# Design review: an antibody Fv against a bacterial DNA repair protein

The Fv covers two adjoining surfaces of this bacterial DNA repair protein: a helical face that mixes charged and hydrophobic side chains, and a histidine-rich set of strands bordered by acidic loops. The heavy chain lies mainly over the helical face, and the light chain over the strands.

Target sequence: MTQVLSYKNYSAIFHFDAEDHIFVGHLAGITDIVSFHGESRVELIQAFEDAVDGYIELSEKHGVKPQKPYSGR

Starting design: VH: EVQLVQSGAEVKKPGASVKVSCKASGYTFTDYSMHWVRQAPGQGLEWIGGINPRYGRPFYRRKFQGRVTMTADTSTSTVYMELSSLRSEDTAVYYCARGLGPYIDALGYWGQGTLVTVSS VL: DVQVTQSPSSLSASVGDRVTITCRSSQSVDPDLPYDTISWYLHKPGKAPQLLIYEESKRASGVPDRFSGSGSGTDFTLTISSLQPEDFATYYCQQLRYPTTTFGQGTKVEIK

Predicted starting complex, target first:
């Protein structure tokens, strides 16, 4: 089952993985594959926000502007 | 050059714990997850778990849940794996391994391995 | 946990042979989940494993082009087009399904 999260104009798709009993998601609308996980919805949302913040930091550290989803402006 | 250097061989008795270290160099430590994989004599590779060193967020294979603790020390660029309640079947070579890229967790870089022997 | 089964468990081959190893996953690799991928490793006694193929078909840096990977869904294949003396080793497939990963039981390639 796929569900959507939003933070700092980034979106993510997530689902519950029944085999591993864990929520798993990745950032949508960008070419980089940025994943996150949590054992509860609260942990998942925190992990998503951390993943967005980390993606922005990593991009800026390497002198690359972070991709934005729906960056049509 | 990426290097992962592990602590030396350990001999332990059943019921004890072991803590293996993996010191990373040649890259930005917090940008990549670190994984632990072991191989018992005559057996295949077995993934134990991994940790995101930026946030100290580990995830473990279910069979090790409750016996394994992974931590990261960003000041020394070192990851630790502690395995408790040791049994003879925990005798193995333990490897730390890093992904190819920040978002590519195929294990492209490996430590030299640490032999842990559990014997009575 | 995802289960991954390799076939065969061992094989004997001569230098120059075409070798094919298959990997079957208990869960289909979902093409819409970019963190659900297949990798292949080579492992020799006394050495750390070496990554050969990632994301089903991409060769890792420095890996000779005689190694190739293919497949989709639950069935994946590593092919060595012309076996060399240094290729006698144990090969592992791995399904990475973030945040977990699972290795197959291994395939030992021995000299005939």
């Amino acid at each position: 089952m796929t569900q959507v999260l939003s933070y700092k104009n980034y979106s993510a798709i997530f689902h519950f993985d029944a085999e591993d009993h864990i929520f798993v998601g990745h950032l949508a609308g960008i070419t980089d594959i940025v994943s996150f996980h949590g054992e509860s919805r609260v942990e998942l949302i925190q992990a998503f926000e951390d993943a967005v913040d980390g993606y922005i930091e990593l991009s800026e550290k390497h002198g690359v502007k972070p991709q934005k989803p729906y960056s049509g402006r | 050059e990426v290097q992962l250097v592990q602590s030396g061989a350990e001999v332990k008795k059943p019921g004890a714990s072991v803590k293996v270290s993996c010191k990373a160099s040649g890259y930005t430590f917090t940008d990549y997850s670190m994984h632990w994989v072991r191989q018992a004599p005559g057996q295949g590779l077995e993934w134990i778990g991994g940790i995101n060193p930026r946030y100290g967020r580990p995830f473990y294979r279910r069979k090790f849940q409750g016996r394994v603790t992974m931590t990261a020390d960003t000041s020394t660029s070192t990851v630790y794996m502690e395995l408790s309640s040791l049994r003879s079947e925990d005798t193995a070579v333990y490897y730390c391994a890093r992904g190819l890229g920040p978002y590519i967790d195929a294990l492209g870089y490996w430590g030299q391995g640490t032999l842990v022997t559990v014997s009575s | 946990d995802v289960q991954v089964t390799q076939s065969p468990s061992s094989l004997s081959a001569s230098v120059g042979d075409r070798v094919t190893i298959t990997c079957r996953s208990s869960q289909s690799v979902d093409p819409d989940l970019p963190y659900d991928t297949i990798s292949w490793y080579l492992h020799k006694p006394g050495k750390a494993p070496q990554l050969l193929i990632y994301e089903e078909s991409k060769r890792a840096s420095g890996v000779p082009d005689r190694f190739s990977g293919s497949g989709s869904g639950t069935d994946f294949t590593l092919t060595i087009s012309s076996l060399q003396p240094e290729d006698f080793a144990t090969y592992y497939c791995q399904q990475l399904r973030y945040p977990t990963t699972t290795f197959g039981q291994g395939t030992k390639v021995e000299i005939k």

The structures and outcomes here are computed rather than measured, so read every effect on binding as a prediction. Binder residues carry H: or L: for the heavy or light chain and are numbered sequentially along each chain. Residues without a prefix belong to the target.

## Round 1: H:Phe59→Asn

H:Phe59→Asn, in CDR-H2, is predicted to be deleterious. The phenylalanine rests against Ile22 and His37 on the target's strands, whereas asparagine only grazes them. H:Arg57 picks up contact with His37, but this apparently does not make up for the missing ring. The starting design remains the current lead.

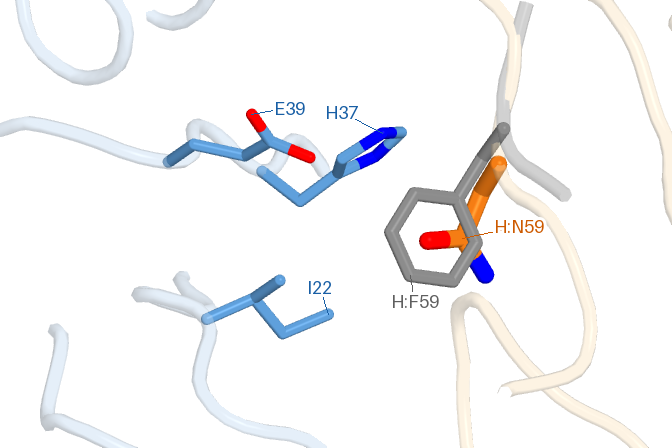
H:Phe59→Asn near Ile22, His37 and Glu39, with the old side chain in gray, the new one in orange and target residues in blue. Dashes in these pictures mark polar contacts in a single prediction; some don't hold up in repeat predictions, and the text doesn't count them.

## Round 2: H:Phe59→Thr

H:Phe59→Thr underperforms the current lead in silico and is dropped. Threonine makes a hydrogen bond to His37 but gives up the packing on that residue and Ile22. Taken with the asparagine result, this suggests that a broad aromatic surface is worth more here than a small polar group.

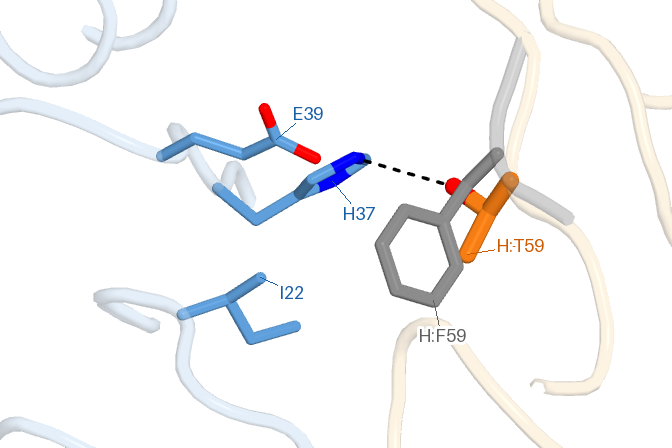
H:Phe59→Thr beside Ile22, His37 and Glu39.

## Round 3: H:Phe59→Asn, L:Arg97→Ser, L:Pro99→Gly

Combining H:Phe59→Asn with L:Arg97→Ser and L:Pro99→Gly in CDR-L3 gives a large predicted loss, and the lead stands. In the lead, L:Arg97 forms a salt bridge with Asp17, while L:Pro99 and H:Phe59 lie against Ile22 and His37. The variant cannot be placed reliably on the target, so its contacts are unknown. Removing charge, packing surface and proline rigidity together plausibly undermines this side of the interface.

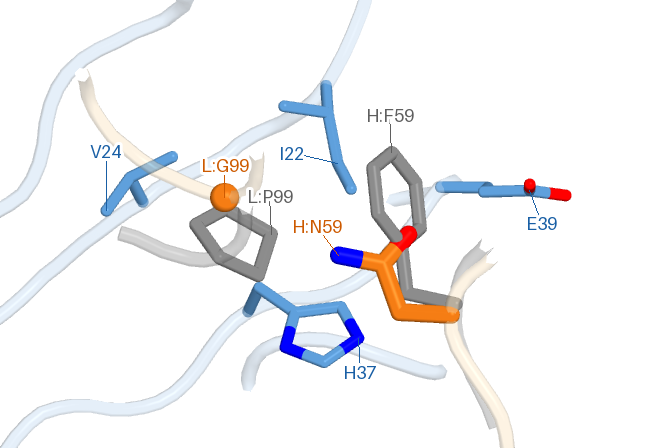
H:Phe59→Asn and L:Pro99→Gly, laid onto the earlier design's pose, near Ile22, Val24 and His37.

## Round 4: H:Thr28→Trp, H:Ala106→Asn, L:Thr101→Arg

The predicted effect of H:Thr28→Trp, H:Ala106→Asn and L:Thr101→Arg is positive, and all three enter the current lead. In CDR-H1, threonine hardly reaches Lys61, but the larger tryptophan lies against both Lys61 and His62. The other two positions, in CDR-H3 and CDR-L3, have no lasting target contact before or after.

Elsewhere, H:Tyr103 gains packing on Asp32 and L:Tyr35 loses it on Val24. Wider coverage of the helix by the indole ring is the most visible explanation, although this round does not isolate it.

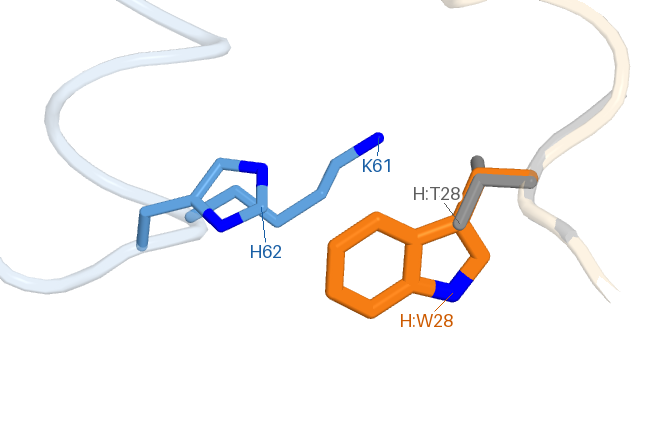
H:Thr28→Trp next to Lys61 and His62.

## Round 5: H:Asp31→Asn, L:Tyr98→Ala, L:Thr100→Ile

Together, H:Asp31→Asn, L:Tyr98→Ala and L:Thr100→Ile are predicted to be strongly deleterious, and none is kept. In CDR-L3, L:Tyr98 spans Val24, Ser35, Phe36 and His37 and hydrogen-bonds to His37. Alanine merely brushes Val24 and Ser35. In CDR-H1, the neutral H:Asn31 still meets Leu58 but loses the salt bridge to Lys61.

L:Ile100 sits more closely against Asp20, and L:Tyr35 gains contact with Val24 and Ser35. Stripping the L:Tyr98 ring from the strands probably outweighs these additions, though the lost charge pair may also matter.

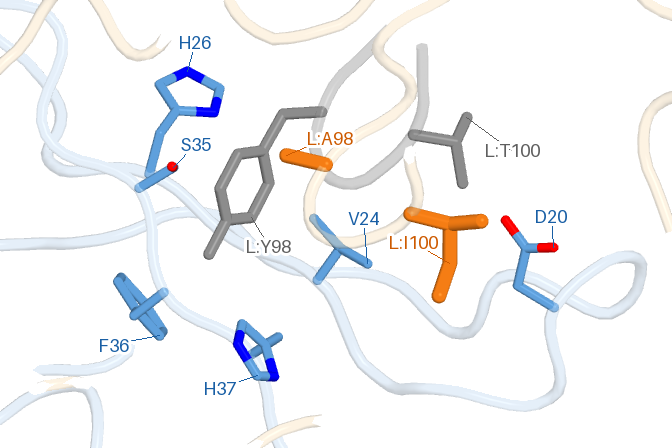
L:Tyr98→Ala and L:Thr100→Ile with Asp20, Val24, Ser35, Phe36 and His37.

## Round 6: L:Tyr35→Ala, L:Thr100→Tyr

The variant with L:Tyr35→Ala and L:Thr100→Tyr outperforms the current lead in silico and replaces it. L:Tyr100 packs against Asp20 and Ile22, where threonine only skimmed Asp20. In CDR-L1, alanine surrenders the tyrosine's hydrogen bond and packing with His26 and makes only glancing contact with Ile33 and Ser35.

The neighbors adjust: L:Leu33 meets His15, L:Pro34 meets His26, and L:Tyr98 adds a hydrogen bond to the Ser35 backbone. Meanwhile, H:Arg57 leaves Ala47 and H:Phe59 leaves Ile22. The benefit could come from the new ring, from a better-seated CDR-L1, or from both.

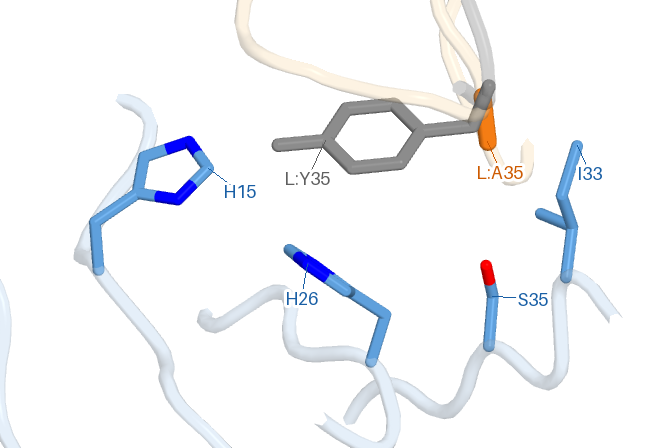
L:Tyr35→Ala among His15, His26, Ile33 and Ser35.

## Round 7: L:Tyr98→Lys

L:Tyr98→Lys brings a predicted loss, so tyrosine stays. Lysine retains packing only on Ser35, losing Val24, Phe36 and His37 along with the hydrogen bonds. A narrow, flexible, charged chain seems a poor substitute for a flat ring on this part of the sheet.

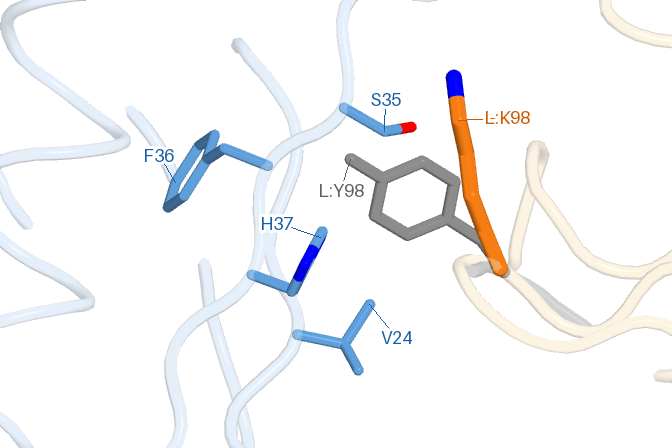
L:Tyr98→Lys facing Val24, Ser35, Phe36 and His37.

## Round 8: H:Asp31→Tyr

H:Asp31→Tyr is predicted to be beneficial and joins the current lead. The salt bridge to Lys61 disappears, but tyrosine lies along Glu57, Leu58 and Lys61 and hydrogen-bonds to Glu57. Nearby, H:Trp28 now reaches Leu58 as well.

As the only mutation, it can take the credit. The likely reason is that the ring covers more of the helix, including the aliphatic parts of charged side chains, while still offering a polar partner.

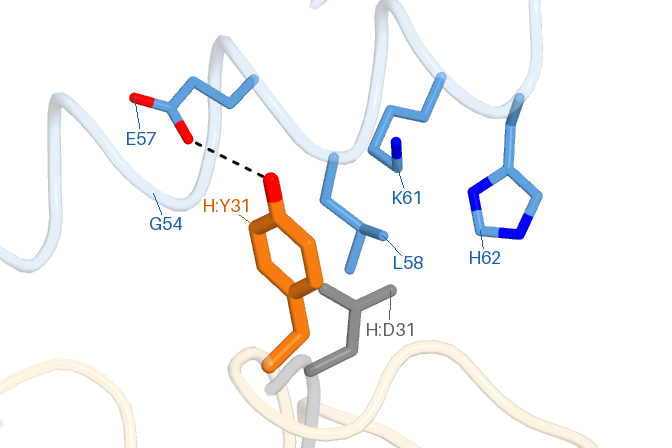
H:Asp31→Tyr alongside Glu57, Leu58 and Lys61.

## Round 9: L:Gln27→His, L:Pro99→Gln

Pairing L:Gln27→His with L:Pro99→Gln has a strongly negative predicted effect, leaving the lead unchanged. In CDR-L1, histidine trades packing on Glu19 for faint contact with Glu19 and Asp20. L:Gln99 keeps His37 and hydrogen-bonds to it, but loses Ile22.

The changes spread: H:Phe59 comes off His37, H:Tyr103 comes off Asp32, and L:Tyr98 loses its bond to the Ser35 backbone. Proline may hold CDR-L3 in a shape its neighbors depend on, though the two mutations cannot be separated here.

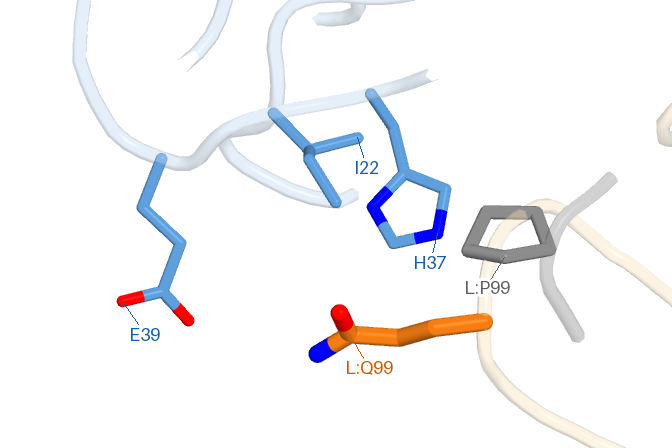
L:Pro99→Gln near Ile22, His37 and Glu39.

## Round 10: H:Tyr32→His

H:Tyr32→His, in CDR-H1, is predicted to be neutral and is not adopted. Neither side chain engages the target consistently, which fits the result. H:Tyr55 loses its hydrogen bond to the Asp50 backbone at little apparent cost.

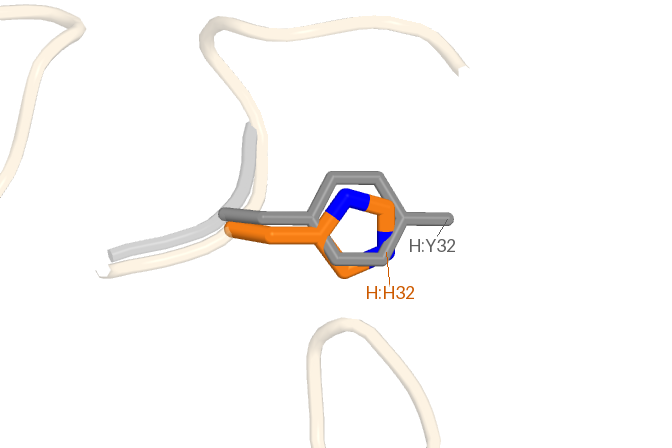
H:Tyr32→His, with no target residue close enough to be drawn.

## Round 11: H:Phe59→Tyr, H:Tyr103→Glu

With H:Phe59→Tyr and H:Tyr103→Glu, the design underperforms in silico and is set aside. H:Tyr59 preserves the packing on His37. In CDR-H3, H:Tyr103 covers Asp32, Val34, Tyr55 and Leu58, whereas glutamate reaches just Asp32 and Ile33 and puts its negative charge beside that of Asp32.

H:Tyr31 gains Gly54, but the hydrogen bonds from H:Tyr55 and L:Tyr98 to the target backbone disappear. Lost hydrophobic contact and charge repulsion at H:Glu103 are the likelier causes, although neither mutation is tested alone.

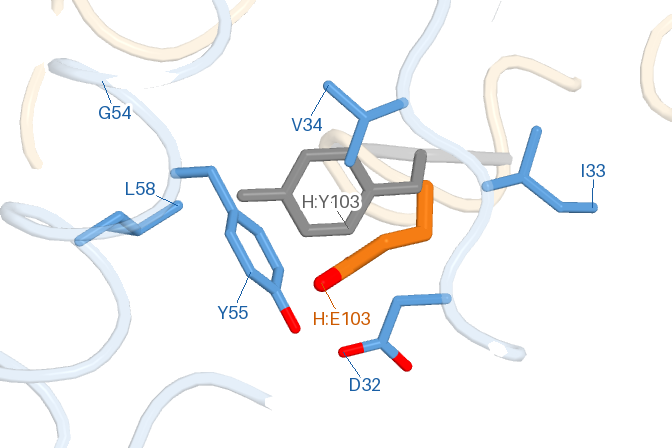
H:Tyr103→Glu among Asp32, Ile33, Val34, Tyr55 and Leu58.

## Round 12: H:Trp28→Thr, H:Tyr31→Asp, L:Tyr100→Val

A predicted loss follows from H:Trp28→Thr, H:Tyr31→Asp and L:Tyr100→Val, so the lead keeps its aromatics. H:Thr28 loses Leu58 and His62 and scarcely reaches Lys61. H:Asp31 restores the Lys61 salt bridge but releases Glu57, while L:Val100 holds Asp20 without Ile22.

H:Phe59 regains Ile22 and the framework residue H:Arg62 hydrogen-bonds to the Glu19 backbone, while H:Tyr103 loses Asp32. The result supports the collective value of the three rings without showing each one's share.

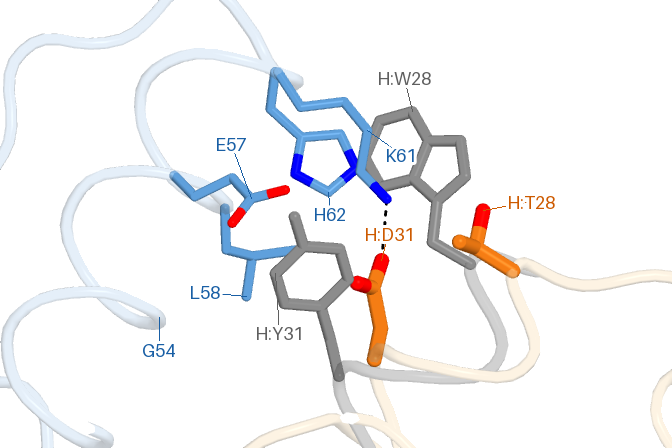
H:Tyr31→Asp and H:Trp28→Thr beside Glu57, Leu58, Lys61 and His62.

## Round 13: H:Arg54→Glu, H:Arg57→Ser

The CDR-H2 mutations H:Arg54→Glu and H:Arg57→Ser produce a large predicted loss and are discarded. In the lead, H:Arg54 forms a salt bridge with Glu57, and H:Arg57 with Asp50. Serine has no stable contact, and H:Glu54 sits near the like-charged Glu57, although it pairs with Lys61.

H:Tyr31 also loses its hold on Glu57 and Lys61 and picks up His62, while H:Arg62 bonds to the Asp20 backbone. This acidic stretch of helix appears to favor positive partners.

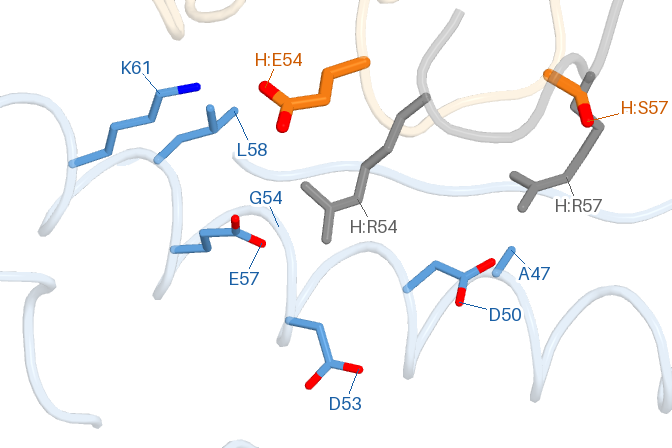
H:Arg54→Glu and H:Arg57→Ser opposite Asp50, Glu57 and Lys61.

## Round 14: L:Gln27→Asn

For L:Gln27→Asn, the predicted effect is negligible, and glutamine is retained. The shorter amide exchanges packing on Glu19 for a hydrogen bond to it, seemingly an even trade.

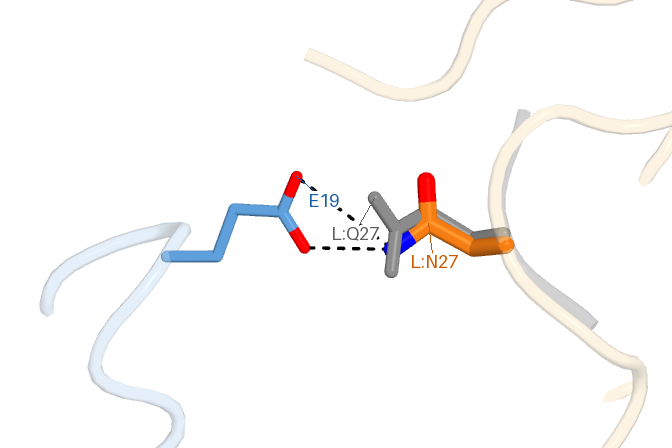
L:Gln27→Asn next to Glu19.

## Round 15: L:Tyr98→Trp

L:Tyr98→Trp roughly matches the current lead in silico and does not displace it. Tryptophan covers Val24, Ser35, Phe36 and His37 and keeps the His37 hydrogen bond, losing only the bond to the Ser35 backbone. Set against the alanine and lysine variants, this suggests that the site suits a large aromatic side chain able to hydrogen-bond.

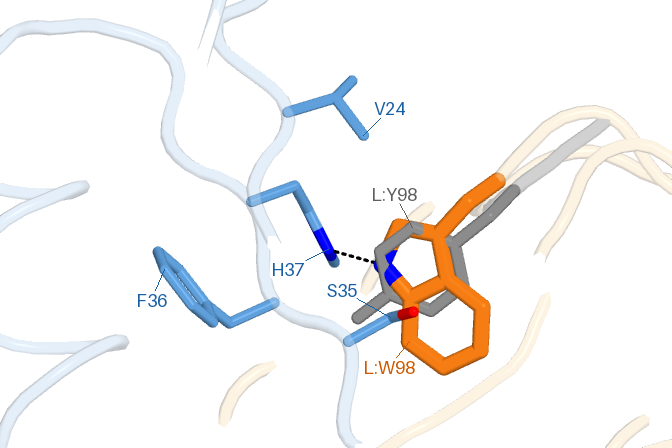
L:Tyr98→Trp over Val24, Ser35, Phe36 and His37.

## The final design

The best design overall is the lead from round 8, which far outperforms the start in silico and has a confidently modeled interface. It carries H:Thr28→Trp, H:Asp31→Tyr, H:Ala106→Asn, L:Tyr35→Ala, L:Thr100→Tyr and L:Thr101→Arg.

Final sequence: VH: EVQLVQSGAEVKKPGASVKVSCKASGYWFTYYSMHWVRQAPGQGLEWIGGINPRYGRPFYRRKFQGRVTMTADTSTSTVYMELSSLRSEDTAVYYCARGLGPYIDNLGYWGQGTLVTVSS VL: DVQVTQSPSSLSASVGDRVTITCRSSQSVDPDLPADTISWYLHKPGKAPQLLIYEESKRASGVPDRFSGSGSGTDFTLTISSLQPEDFATYYCQQLRYPYRTFGQGTKVEIK

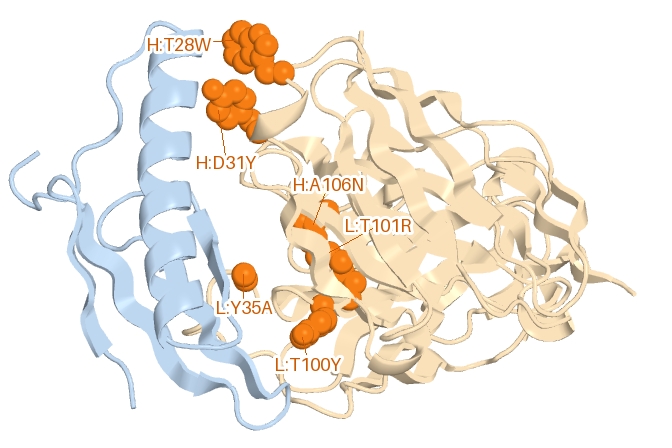
The whole final complex, with the target in pale blue, the binder in pale orange and side chains that differ from the start as orange spheres.

## What this target wants from a binder

On the helical face, the predictions favor aromatic coverage beside positive charge. H:Trp28 and H:Tyr31 cover the area around Leu58 and Lys61, and H:Tyr103 spans Val34, Tyr55 and Leu58. H:Arg54 and H:Arg57 complement Glu57 and Asp50. Of these, only H:Tyr31 is supported by a single mutation.

On the strands, they favor a ring at H:Phe59 against His37, and either L:Tyr98 or L:Trp98 across the sheet. Combined mutations also point to keeping L:Arg97 opposite Asp17, the rigid L:Pro99 against Ile22 and His37, and L:Tyr100 over Asp20 and Ile22. L:Gln27 and H:Tyr32 tolerate a conservative change.

The models argue against replacing the rings at H:Phe59 or L:Tyr98 with small or flexible side chains, and against placing acids beside Asp32 or Glu57. A new hydrogen bond or salt bridge should not be expected to repay a loss of broad packing.